The target is a cupin type-2 domain-containing protein from bacteria.

Target sequence: MTSTPVRTLAEGRLLDQPWGRLTWLASRELGNSTTMTFGRVIIPAGQTNPRHRHPNCDEILHLLSGRIEHSLGGESFVLKPGDTISIPAGEWHNARALDEVDAEMVICFSSSDRETEFEGG

Starting minibinder: MSFEERVRRADEALRRFVAELRREGYDVRDVKLEYYESDGILRAIAHMKASVEVPAKINRFLRSEGVRVIEFNL

The predicted pose of the binder on its target:
């Protein structure tokens, strides 16, 4: 039987974190990309993910709903739905959901094997 | 060195490091890594139950052992 190129949301790798939910949808580990990683993120109202960086790849984050304050190095930016932020490889970053509203976004990385480092260790 | 041998050595080193963290009083339990190789680099998805400071310590250790972690599942 020939595999389909379509991966449904239910077929994603779901990861519940204390600060939110990640659903990984494409990567080398998932078997459907050799060049990129793609995921969906929900940050519940009032939550903040840890500061981290990806030394081997760029990241694009596109906000679908809610508002976030997104850090990038020593700067911070407020995003509204439809906004996109480009996060260069190696830059420390995180996001905080604003306005007591859940934030939903998609994220894409220029490596199918994205590395993650946490600030402070 | 084969993939299997690299994994065995890295995982043994990690087990020793985790034991040391526990002796120092850190909360870290249920540590399991899923390894794979891509572009000659040993990579992993790390699973654990741990206090907030532990993942960074384990990531730093694994990096020094030549392992690049792509995901931490807490």

All structures and shifts in binding described here come from computation, not measurement.

The first variant put glutamate in place of the binder's Ile70, isoleucine in place of Phe72 and glutamate in place of Asn73, in and just before strand 3. The starting design had no reliable placement on the target, so these residues had no assignable contacts. The variant underperformed in silico and did not settle either, leaving the cause unclear.

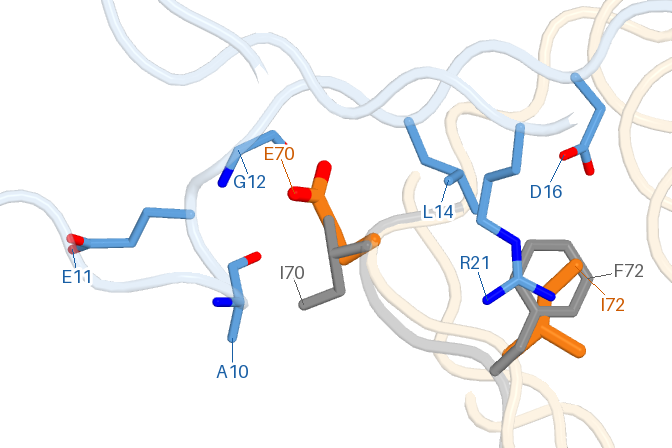
Glutamate at 70 and isoleucine at 72 near target Glu11, Leu14 and Arg21, with the old binder overlaid on the new pose (old side chains gray, new orange, target blue). The close-ups each come from a single predicted structure, whose polar contacts are dashed; the description keeps to bonds found in a majority of the models.

Again from the start came isoleucine in place of Tyr36 and alanine in place of Ser38 on strand 1, with methionine in place of Arg63 on helix 2. Predicted affinity fell. All three removed polar groups, but there was no dependable pose to interpret.

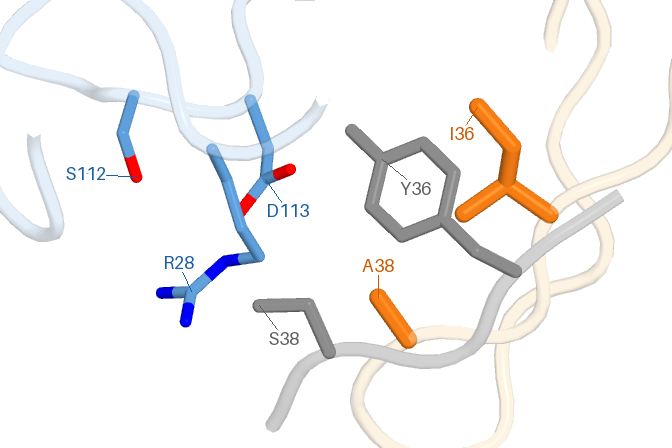
Isoleucine at 36 and alanine at 38, with target Arg28, Ser112 and Asp113.

Next were arginine in place of Asn59 on helix 2, isoleucine in place of loop residue Val69 and histidine in place of Phe72. The set was computed to be unfavorable relative to the start, and the binder's position stayed uncertain.

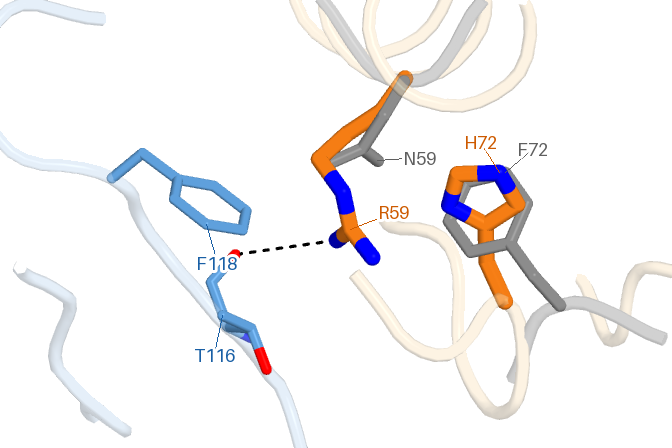
Arginine at 59 and histidine at 72 near target Thr116 and Phe118, with the old binder overlaid on the new pose.

Valine in place of Ile70, aspartate in place of Glu71 and aspartate in place of Asn73 followed. Predicted affinity was essentially unchanged, still without a trustworthy pose, and the starting sequence remained the working design.

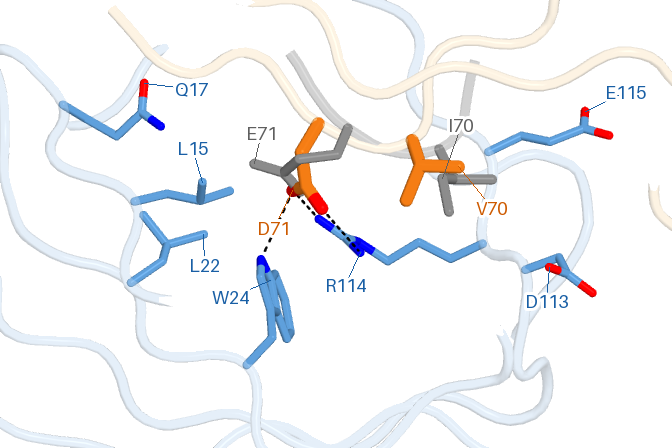
Valine at 70 and aspartate at 71, with target Leu15, Trp24 and Arg114.

Helix 2 then received alanine in place of Pro55 and lysine in place of Arg63. Predicted affinity rose sharply, and this became the working design. The binder now had a well-defined pose: Ala55 rested against target Phe118, and Lys63 formed a salt bridge with target Glu117, despite the nearby positive charge of target Arg53. Proline lacks a backbone amide hydrogen, so removing it may have regularized the helix, but neither change was tested alone.

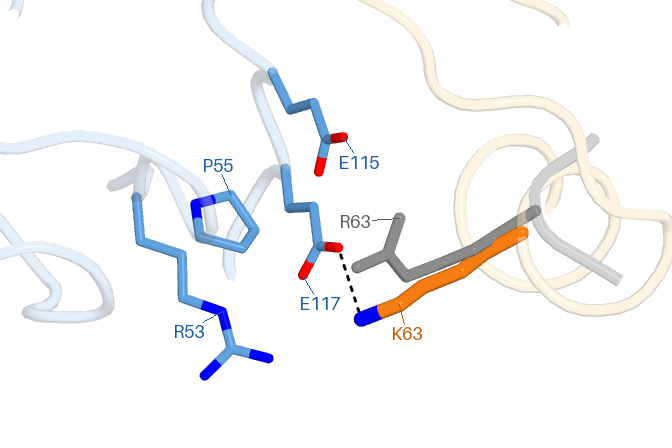
Lysine in place of Arg63, with target Arg53, Glu115 and Glu117.

The next variant had valine in place of Ile45, a strand 2 residue lying against target Glu29, and histidine in place of Asn73, which touched target Leu15. The modelled interface held level, and neither was kept. The shorter valine only grazed Glu29, while histidine preserved the Leu15 contact.

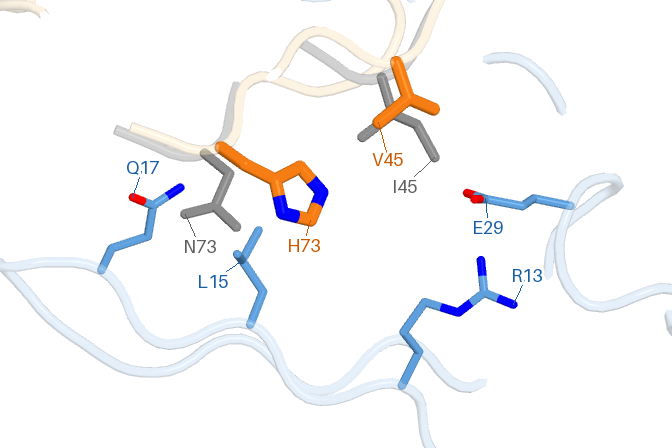
Valine at 45 and histidine at 73, with target Leu15, Gln17 and Glu29.

Histidine in place of Asn73 was then combined with alanine in place of Arg8 and glycine in place of Asn59. Arg8, on helix 1, had no lasting target contact, whereas Asn59 leaned on target Glu117. This variant outperformed the working design in silico by a wide margin, and all three changes were carried forward. His73 still met target Leu15, and neither Ala8 nor Gly59 engaged the target consistently, so the contacts do not explain the gain.

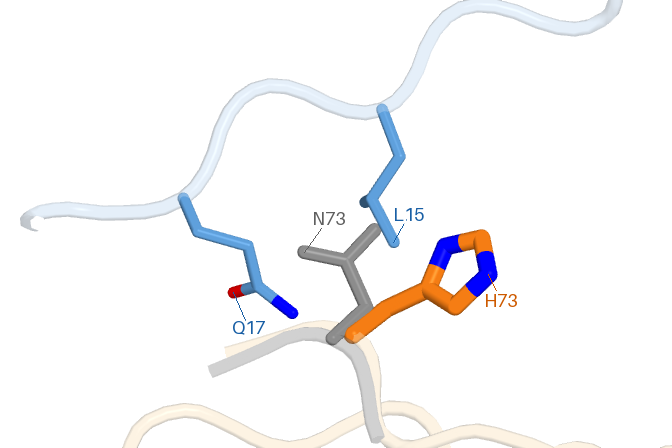
Histidine in place of Asn73, beside target Leu15 and Gln17.

With serine in place of His73, the ring lying on target Leu15 was removed. Predicted affinity hardly moved, and histidine stayed. Serine just brushed target Leu15 and Gln17, while binder Phe72 picked up contact with target Thr116. A large side chain at 73 seemed dispensable.

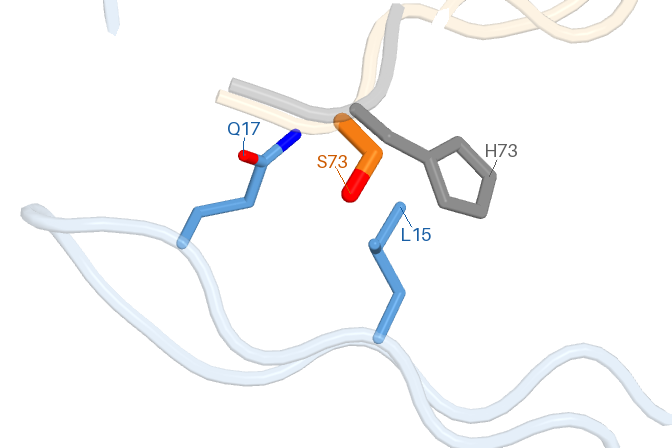
Serine in place of His73, beside target Leu15 and Gln17.

Arginine in place of Ala8, asparagine in place of Asp11 and tyrosine in place of Lys32 altered helix 1 and strand 1 positions without persistent target partners. They were computed to be neutral together and were not adopted. The new residues found no partners either, suggesting tolerant positions.

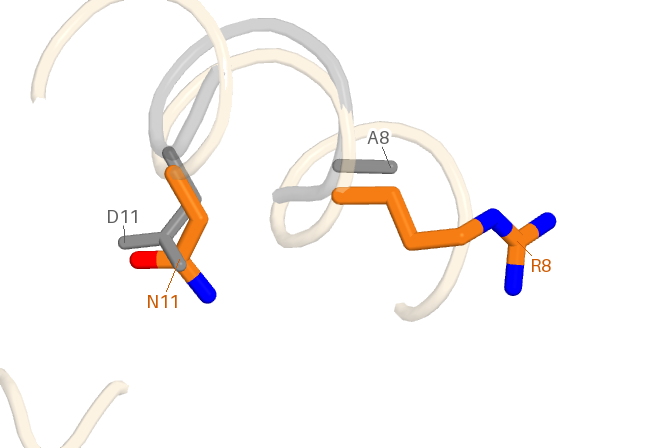
Arginine at 8 and asparagine at 11, with no target residue near enough to draw.

Then came histidine in place of Ile70. The isoleucine had lain along target Asp113, Arg114 and Glu115, its backbone hydrogen bonding to target Arg114 and Thr116. The modelled interface improved, and His70 entered the working design. It hydrogen bonded to Asp113 and the backbone of Arg114 while keeping the backbone link to Thr116. Binder Glu71 also gained a salt bridge with target Arg13, and binder Asp39 no longer sat near the like charge of Asp113. A ring able to donate hydrogen bonds probably suited this charged loop better than a hydrocarbon did.

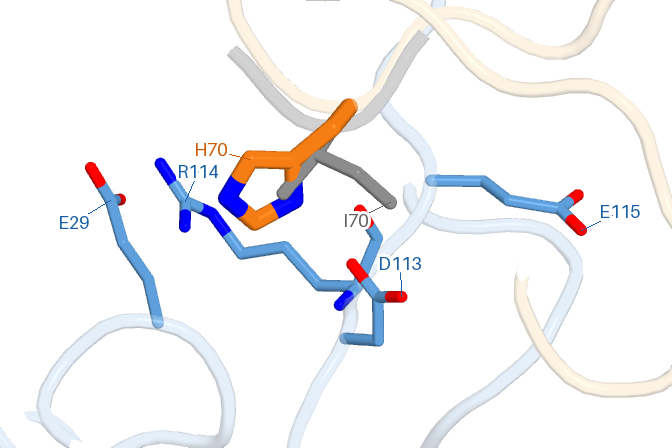
Histidine in place of Ile70, with target Asp113, Arg114 and Glu115.

Glutamine in place of Glu71 neutralized a residue that formed salt bridges with target Arg13 and Arg114, hydrogen bonded to target Trp24 and touched target Leu15, though it lay close to the target's acidic Glu29. Predicted affinity fell. Glutamine retained the Leu15 and Trp24 contacts and hydrogen bonded to Arg114, but the salt bridges were gone, and binder Tyr36 lost hold of target Arg28 and Asp113. Since the two side chains are similar in shape, the charge was probably what mattered.

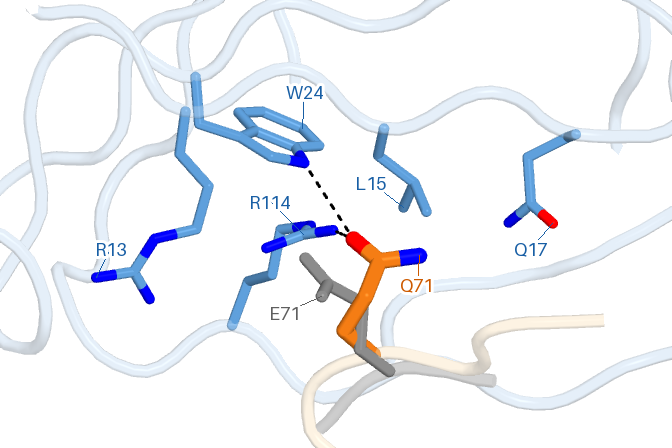
Glutamine in place of Glu71, with target Arg13, Leu15, Trp24 and Arg114.

Another variant carried glutamine in place of Arg60, arginine in place of Lys63 and lysine in place of His70. On the target, Arg60 had hydrogen bonded to the backbone of Gly120 and Gly121, Lys63 had paired with Glu117, and His70 had bonded to Asp113 and Arg114. The combination underperformed the working design in silico. Gln60 merely touched Gly121, although Arg63 bridged to target Glu115 and Glu117, and Lys70 to Asp113. Binder Glu71 lost its salt bridge with Arg114, so the new charge pairs may not have repaid the interactions given up.

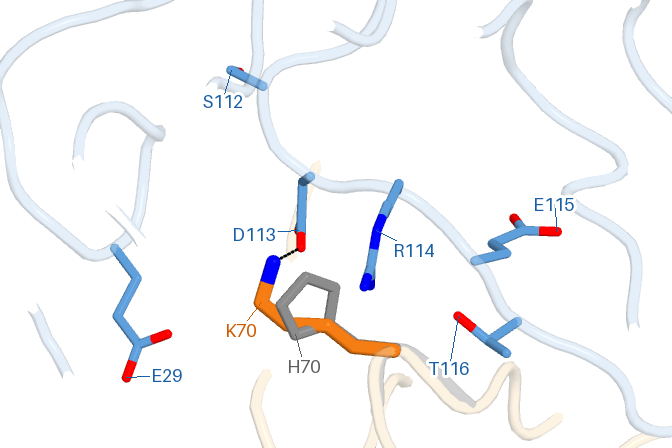
Lysine in place of His70, with target Asp113, Arg114 and Thr116.

Isoleucine in place of His70, the partner of target Asp113, was tried with arginine in place of Ala8 and tyrosine in place of Lys32, both outside the contact surface. The modelled interface deteriorated. Ile70 made backbone hydrogen bonds but none to Asp113, and binder Glu71 lost its pairing with target Arg13. The other two changes had appeared in a neutral variant, making position 70 the likeliest cause.

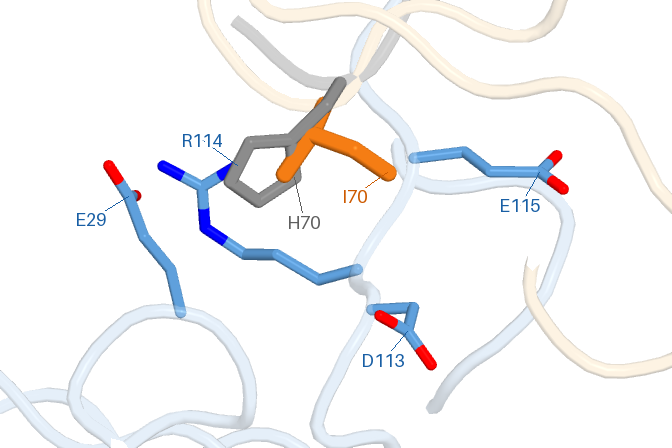
Isoleucine in place of His70, with target Asp113, Arg114 and Glu115.

Tyrosine in place of Lys63 came with glycine in place of Val69. Lys63 had paired with target Glu117, and Val69 had shared a backbone-to-backbone hydrogen bond with target Thr116. Predicted affinity fell steeply, and the binder could no longer be placed reliably. Tyrosine removed the positive charge and glycine may have loosened the loop, but their effects could not be separated.

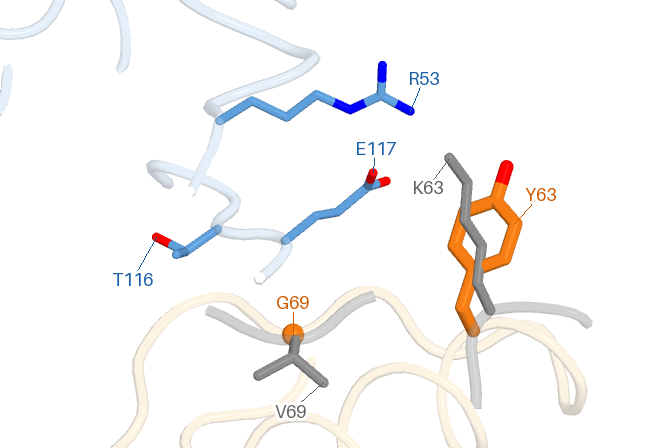
Tyrosine at 63 and glycine at 69, with target Arg53, Thr116 and Glu117.

Arginine in place of Lys63, isoleucine in place of His70 and serine in place of His73 changed residues that contacted target Glu117, Asp113 and Leu15, respectively. This was computed to be unfavorable against the working design. Arg63 preserved the salt bridge and Ser73 made only glancing contact. Position 70's hydrogen bond to Asp113 vanished again, as did binder Glu71's bridge to target Arg13, consistent with a preference for histidine.

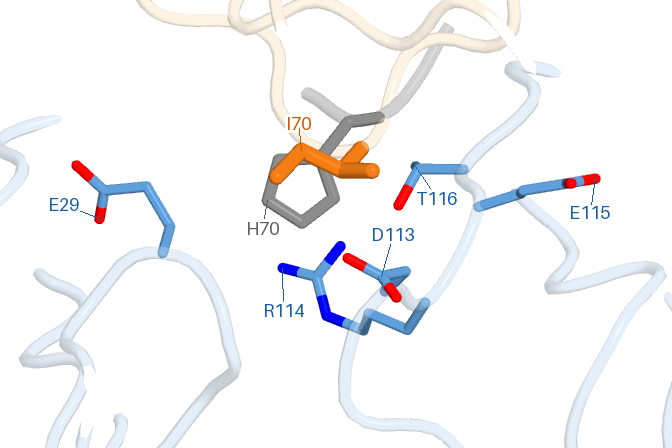
Isoleucine in place of His70, with target Asp113, Arg114 and Thr116.

On helix 2, methionine went in place of Lys57 and alanine in place of Arg60. Both old residues touched target Gly121, and Arg60 hydrogen bonded to the backbone there and at target Gly120. Predicted affinity stayed about level, and the working design was retained. Met57 scarcely reached Gly121 and Ala60 touched it without hydrogen bonding. Bonds to a possibly mobile chain end may have been worth little.

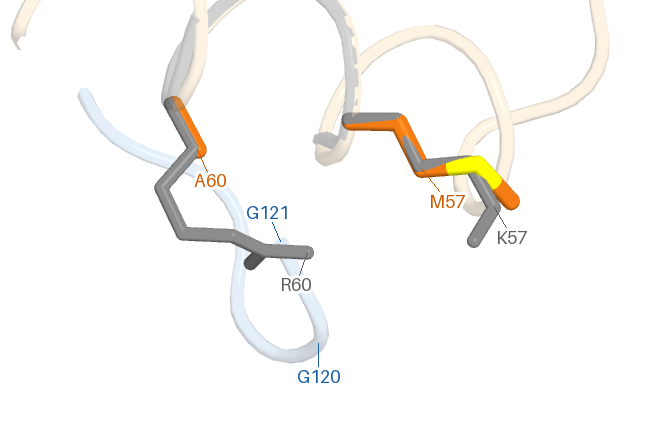
Methionine at 57 and alanine at 60, with target Gly120 and Gly121.

The best design overall carried Ala8, Ala55, Gly59, Lys63, His70 and His73, and far outperformed the start in silico.

Its sequence: MSFEERVARADEALRRFVAELRREGYDVRDVKLEYYESDGILRAIAHMKASVEVAAKIGRFLKSEGVRVHEFHL

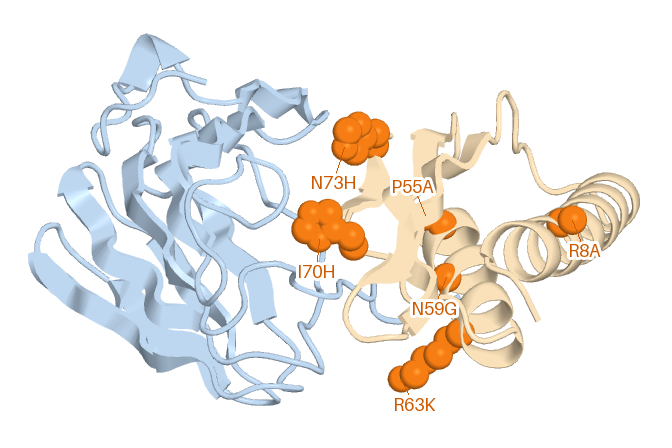
The final complex, with the target pale blue, the binder pale orange and side chains differing from the start as orange spheres.

For this target, the predictions favor a binder that follows the target's loop from Asp113 to Phe118. The clearest preferences are histidine at binder position 70, hydrogen bonding to target Asp113 and Arg114, and glutamate at 71, paired with target Arg13 and Arg114. Combined changes also support a positive residue at 63 facing target Glu117, alanine at 55 against target Phe118, and valine at 69, whose backbone meets target Thr116. In the final model, binder Val52, Ala56, Phe72 and Leu74 add nonpolar packing around Phe118, while binder Tyr36, Ser38, Arg43 and Arg68 supply hydroxyls and positive charges to the target's Asp113 and Glu115 patch, though none was tested alone. Binder positions 8, 57, 60 and 73 appear more forgiving. The predictions argue against neutralizing Glu71, returning to isoleucine at 70, or combining tyrosine at 63 with glycine at 69.